# Designing a nanobody against acylphosphatase

Target, acylphosphatase: MAVPSVKDSMVRARIVVRGVVQGVFFRASMREEARRLGLSGWVRNLPDGESVEAVVEGEGEAVERLICWALRGPPAARVKELRVELKPYRGEFRGFEIRY

Starting nanobody, numbered sequentially: QVQLVESGGGSVQAGGSLRLSCAASGTISSIALMGWFRQAPGKEREGVAALLSGGAFTYYADSVKGRFTVSLDNAKNTVYLQMNSLKPEDTALYYCAASNVLYIGPNPEKEFTYWGQGTQVTVSA

Here is the predicted structure of the unmutated complex.
């Protein structure tokens, strides 16, 4: 069974960003960037106080661009780590939302 | 299940250039991140350059920025490291590496699952 790649036309990715990423408009900024890139999914703060988790679907190139953006985040963010898990595309989402 | 084979190493005088190649085979569609590491005698292995498999992101160590360029030829499943303006401190065994997991953070070496055997680069003063 083939493992999904960012080179595929439609992909799904789970992104976890750790650092100073809560309380800095990370989620709102990611929603804006995802919409600009034509991506769907969601983003939320994790309970650890230092991580943001997103699940994103869309064009592989656009997903890779969102990942690149997430390495920096908004101006007040200080990203220490980024981890991405690629998953098969499901077509599960319409639009991009913040979850609480 | 991924094999990486480096080539292109050799000896060159300071100021010279070399291009390293890393041919990938096997289940390469699963690779998210590819990169180059180097280890000089008596030193810890260090990251030199990396790229996302889709090509939108590249990373370079500060010591090589502006002199080294990493690139990907998808048709040949080959990653290149173009090394220009070489210095004696670039002397090292250079390794190609690949990861199924995209990870950017401290200790990136731990996330790379696949490694080549290395190719020697020697830069004379």
């Amino acid at each position: 069974m083939a493992v999904p790649s960012v080179k595929d036309s439609m992909v799904r990715a789970r992104i976890v960003v750790r650092g100073v990423v809560q309380g800095v408009f990370f989620r709102a900024s990611m929603r804006e960037e995802a919409r600009r890139l034509g991506l769907s999914g969601w983003v939320r703060n994790l309970p650890d106080g230092e991580s943001v988790e997103a699940v994103v679907e869309g064009e592989g190139e656009a997903v890779e661009r969102l990942i690149c953006w997430a390495l920096r985040g908004p101006p007040a963010a200080r990203v220490k780590e980024l981890r991405v898990e690629l998953k098969p595309y499901r077509g599960e989402f319409r639009g991009f939302e913040i979850r609480y | 299940q991924v094999q990486l084979v480096e080539s292109g190493g050799g000896s060159v005088q300071a100021g010279g250039s070399l291009r390293l190649s890393c041919a990938a085979s096997g289940t390469i569609s699963s690779i998210a991140l590819m990169g180059w590491f180097r280890q000089a005698p008596g030193k810890e292995r260090e990251g030199v350059a990396a790229l996302l498999s889709g090509g939108a992101f590249t990373y370079y160590a500060d010591s090589v920025k502006g002199r080294f360029t990493v690139s990907l030829d998808n048709a040949k499943n080959t990653v290149y490291l173009q090394m220009n303006s070489l210095k004696p401190e670039d002397t090292a065994l250079y390794y190609c590496a690949a990861s199924n997991v995209l990870y950017i953070g401290p200790n990136p070496e731990k996330e790379f699952t696949y490694w080549g055997q290395g190719t020697q680069v020697t830069v004379s003063a």

The target site spans an N-terminal loop, a helix bearing E64, C68 and L71, and a strand from K80 to L86. Structures and changes in binding are all computed, not measured. Every mutation is in the binder, and each mutant is compared with the parent, the best design so far.

## Mutant 1

Problem: Determine whether I104Q with E111D retains, exceeds or falls short of the parent's predicted binding.

Solution: It falls short. In CDR3, I104 packs against target L71 and pairs backbones with L82, while E111 forms a salt bridge to target R83. The mutant has no reliable pose; added polarity or shorter reach could be responsible.

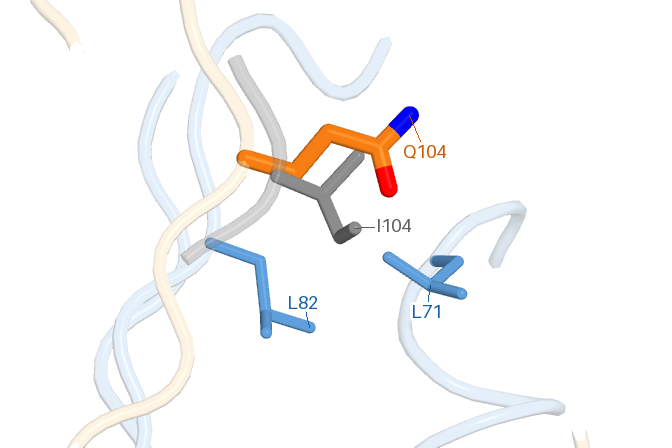
I104Q beside target L71 and L82, with the old side chain gray, the new orange and target residues blue. Dashes in these pictures mark polar contacts in a single prediction; a bond that most other predictions lack is treated as absent in the text.

## Mutant 2

Problem: Does G55S enhance predicted binding?

Solution: No, it reduces it. CDR2's G55 only grazes target E64. Serine packs and hydrogen-bonds there, but binder L52, G54 and A56 lose their E64 contacts, apparently a poor trade.

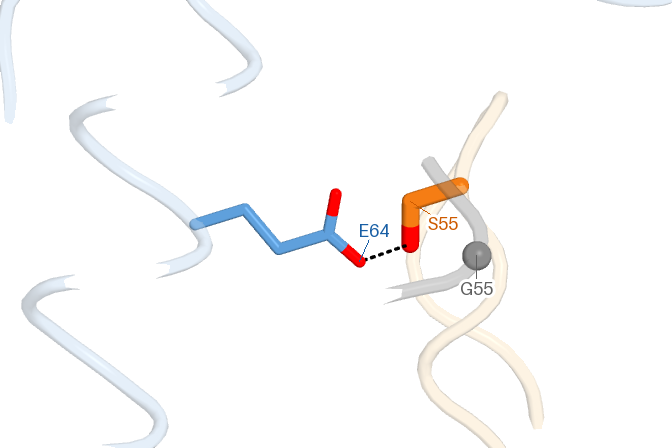
G55S beside target E64.

## Mutant 3

Problem: Is F57Y with Y103M predicted to be at least as good as the parent?

Solution: No, it falls short. CDR2's F57 rests on target L71; Y103 hydrogen-bonds to target E81 and packs against E81 and R83. Methionine lacks tyrosine's hydroxyl, but with no dependable pose, the cause stays open.

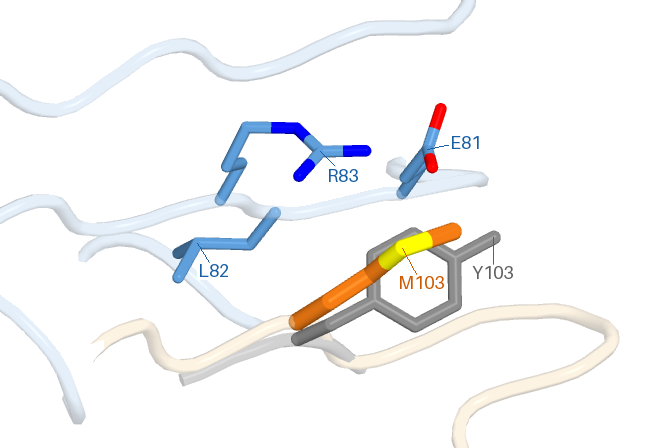
Y103M beside target E81, L82 and R83.

## Mutant 4

Problem: How does G54R affect modelled recognition of the target?

Solution: Recognition looks essentially the same. Arginine keeps glycine's backbone hydrogen bond to target E64 and adds packing against G60 and E64. Framework N74 loses its hydrogen bond to target K7, perhaps offsetting this.

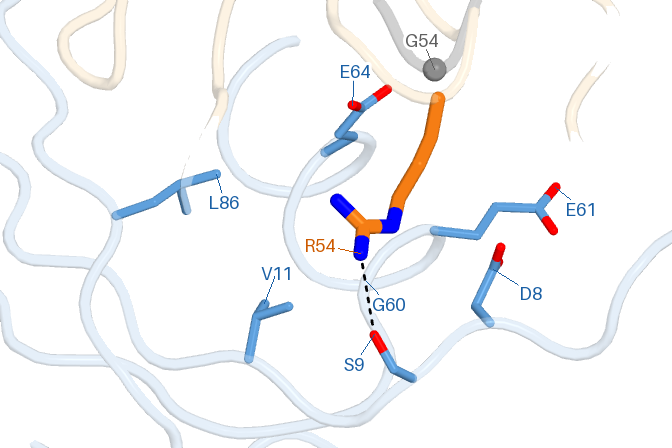
G54R with target residues including G60 and E64.

## Mutant 5

Problem: Is G54T with G105L a tighter or looser predicted binder than the parent?

Solution: Much looser. G54 bonds to target E64, and CDR3's G105 brushes target K80 and E81. No credible pose emerges. Since position 54 accepts arginine, threonine's branching or the change at 105 is likelier at fault than size at 54.

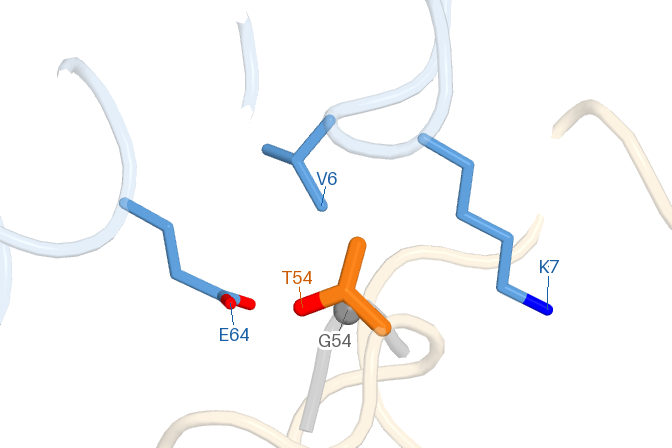
G54T laid onto the parent's pose, near target V6, K7 and E64.

## Mutant 6

Problem: Is S29T with S30R expected to keep, gain or lose binding?

Solution: Likely to keep it. These CDR1 serines lie by target V3. The pose shifts: T29 packs against target L86, R30 hydrogen-bonds to target S9, and the N74 bond disappears. Contacts change without clear benefit, so the starting design remains the parent.

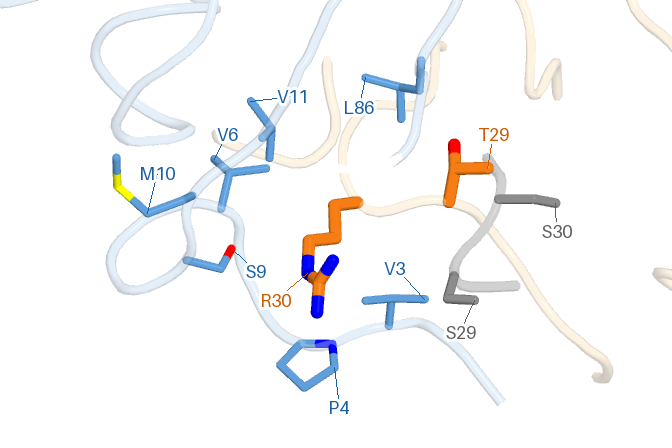
S30R and S29T near target V3, S9 and L86, with the old binder laid onto the new pose.

## Mutant 7

Problem: Determine how S53I with F57G compares with the parent in predicted binding.

Solution: It falls short. CDR2's S53 lightly contacts target S5–K7 and E64, where isoleucine might crowd, and glycine removes the ring that meets target L71. Without a trustworthy pose, neither explanation is established.

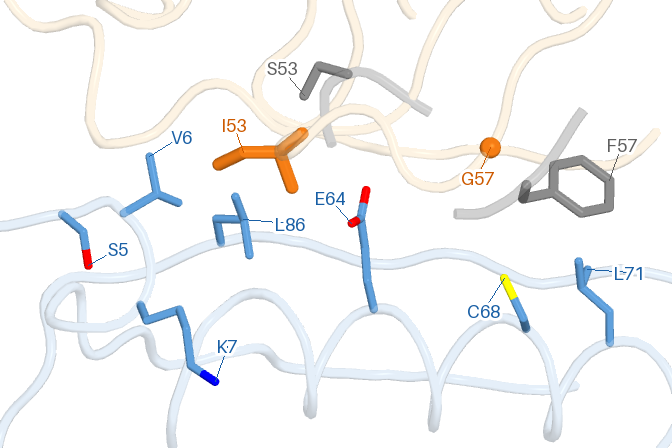
S53I and F57G with target residues including V6, E64 and L71.

## Mutant 8

Problem: Does A32L enhance predicted binding?

Solution: Yes, and it becomes the parent. CDR1's A32 makes no lasting contact, whereas leucine reaches target V84 and L86, plausibly filling a hydrophobic gap. Binder I28, G55 and N100 gain contacts with target V3, E64 and L86 respectively, though the N74 bond goes.

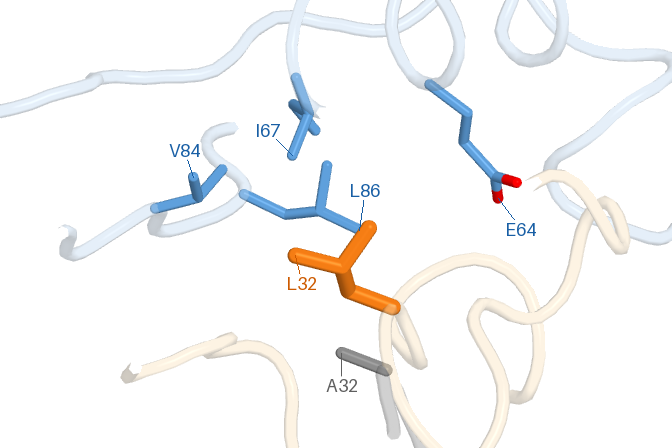
A32L beside target E64, I67, V84 and L86.

## Mutant 9

Problem: Does Y103D with P106R at least match the parent's predicted binding?

Solution: No, it falls short. D103 gains a salt bridge to target R83 but gives up tyrosine's contacts with target E81, and R106 loses proline's packing there. Binder G55 and A56 also release target E64. The new charge pair seems insufficient compensation.

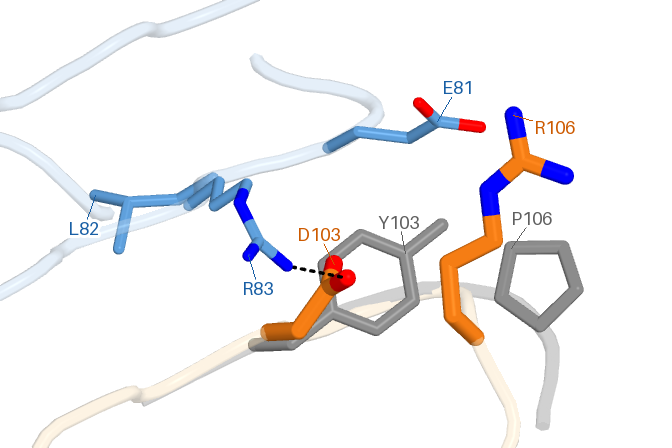
Y103D and P106R beside target E81, L82 and R83.

## Mutant 10

Problem: What do I28V and F57G do to modelled recognition?

Solution: It is essentially unchanged, and the parent stays. CDR1's V28 meets target V3 as isoleucine does. G57 loses target L71, while binder L32 gains packing against target E64. The ring at 57 appears dispensable in this background.

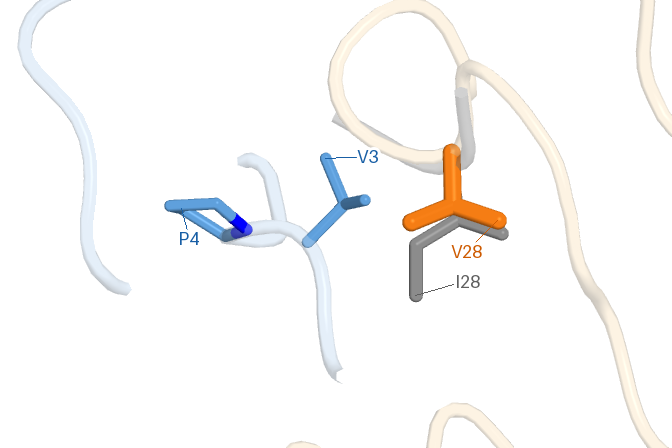
I28V beside target V3 and P4.

## Mutant 11

Problem: Is I28T with S30I predicted to bind more tightly or more loosely?

Solution: More tightly, and both mutations carry forward. T28 gives up packing against target V3, which binder V2 now meets. Where S30 only skims target L86, isoleucine packs against P4, S5, V6 and L86. This largely nonpolar contact may explain the gain, though neither mutation is tested alone.

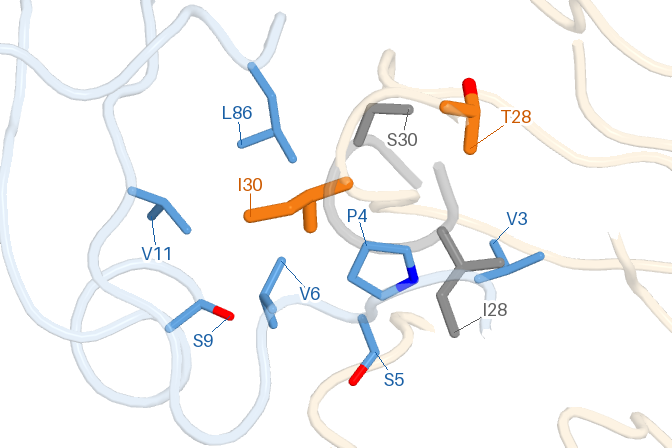
S30I and I28T with target residues including P4, V6 and L86.

## Mutant 12

Problem: Is I30Q with G105R expected to keep, gain or lose binding?

Solution: Likely to lose much of it. Polar Q30 forfeits isoleucine's packing, only brushing target L86–P88. R105 hardly engages target E81, like glycine, and binder P106 loses its contact there. Either mutation could contribute.

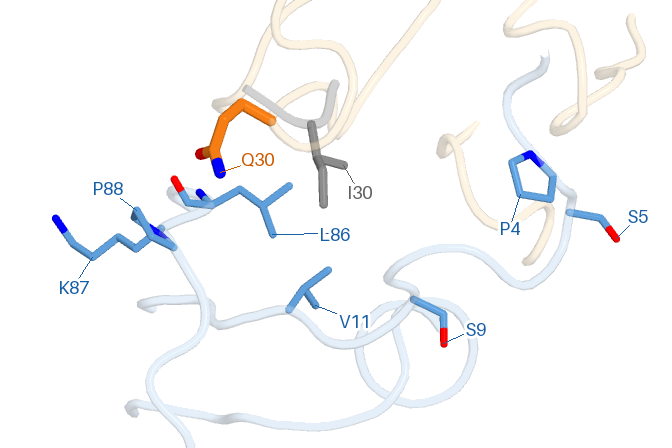
I30Q with target residues including P4, S5 and L86.

## Mutant 13

Problem: Determine whether N100Y with Y103E retains, exceeds or falls short of the parent's predicted binding.

Solution: It falls far short. In CDR3, Y100 keeps the backbone pairing with target L86 but loses asparagine's side-chain bond to it. E103 forms a salt bridge to target R83 and abandons E81. As with aspartate, repulsion from E81 may matter.

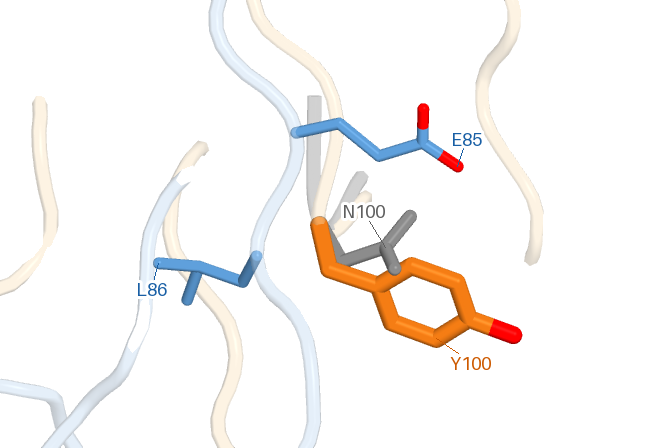
N100Y beside target E85 and L86.

## Mutant 14

Problem: Does S29D with F57W enhance predicted binding?

Solution: Yes, and the pair joins the parent. D29, like serine, just grazes target P4. W57 covers target C68 and L71, as F57 does in the parent. The larger ring may bury more surface, but the contacts do not explain the gain.

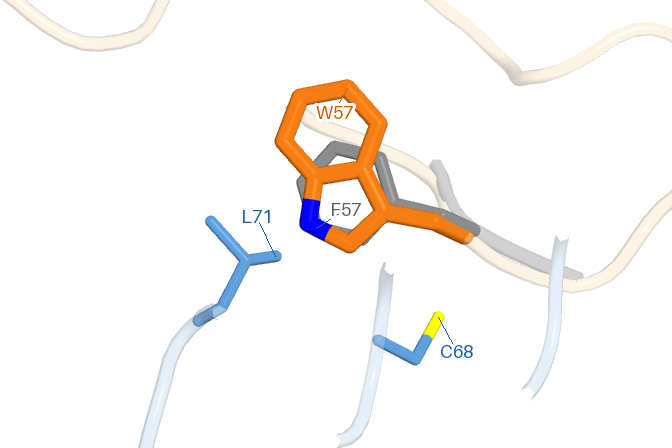
F57W beside target C68 and L71.

## Mutant 15

Problem: Does L32V at least match the parent's predicted binding?

Solution: No, it falls far short. Valine still meets target L86 but no longer V84, and binder I31, S53 and N100 each lose a contact. With alanine also inferior, leucine's reach seems important.

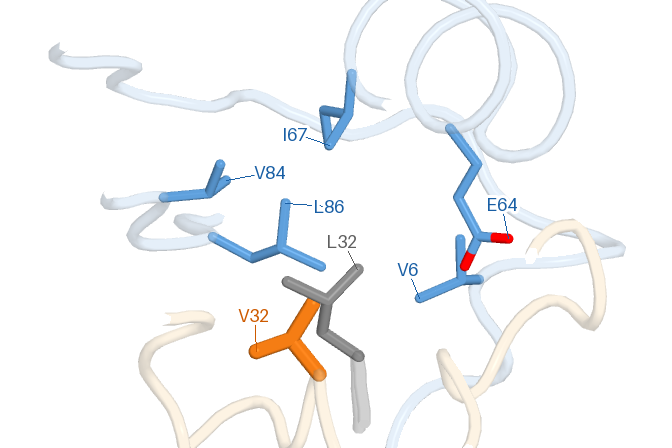
L32V with target residues including V84 and L86.

## Mutant 16

Problem: How does I31V with L52E affect modelled recognition?

Solution: Recognition suffers greatly. CDR1's I31 pairs backbones with target P4, and CDR2's L52 packs against target E64. Neither replacement holds a contact, and binder S53 loses its own. Repulsion between E52 and target E64 is plausible, but valine may share responsibility.

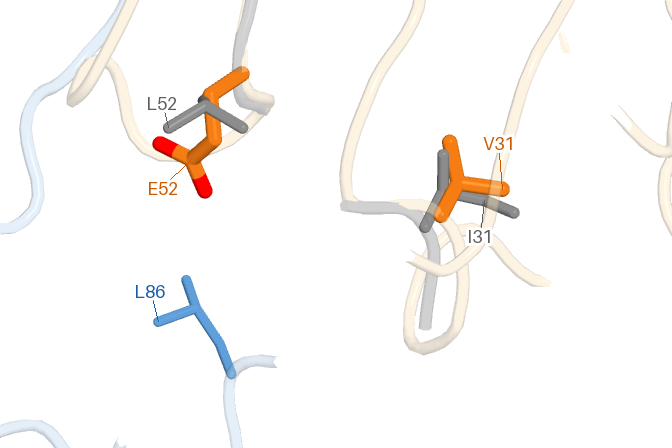
I31V and L52E near target L86, with the old binder laid onto the new pose.

## What this target wants

The best design, mutant 14, carries I28T, S29D, S30I, A32L and F57W. It has a confidently modelled interface and is predicted to bind far better than the start.

Final sequence: QVQLVESGGGSVQAGGSLRLSCAASGTTDIILLMGWFRQAPGKEREGVAALLSGGAWTYYADSVKGRFTVSLDNAKNTVYLQMNSLKPEDTALYYCAASNVLYIGPNPEKEFTYWGQGTQVTVSA

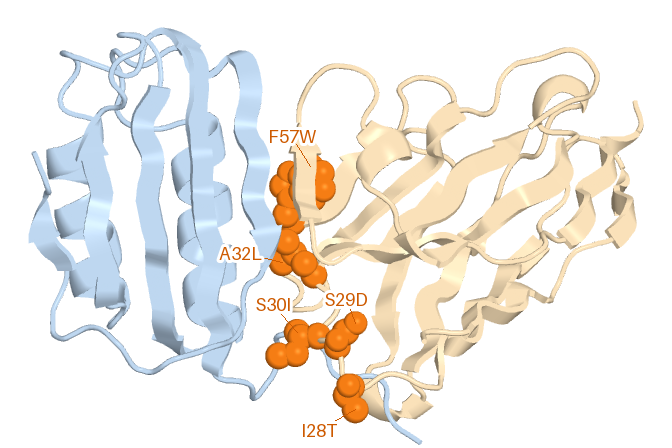
The final complex, target pale blue and binder pale orange, with side chains that differ from the start as orange spheres.

The predictions favor hydrophobic side chains in CDR1: leucine at 32 against target V84 and L86, and isoleucine at 30 between the target's N-terminal loop and L86. In CDR2 they favor L52 and backbone hydrogen bonds from 53–56 around target E64. Tryptophan at 57 suits target C68 and L71, though a ring there is not always needed.

In CDR3, they favor keeping N100, L102 and I104 paired with the target strand, Y103 across target E81 and R83, and acidic E111 opposite R83. They argue against shortening L32 or putting serine at 55. Evidence from paired mutations also cautions, less firmly, against acids at 52 or 103, glutamine at 30 or 104, and bulk at 105.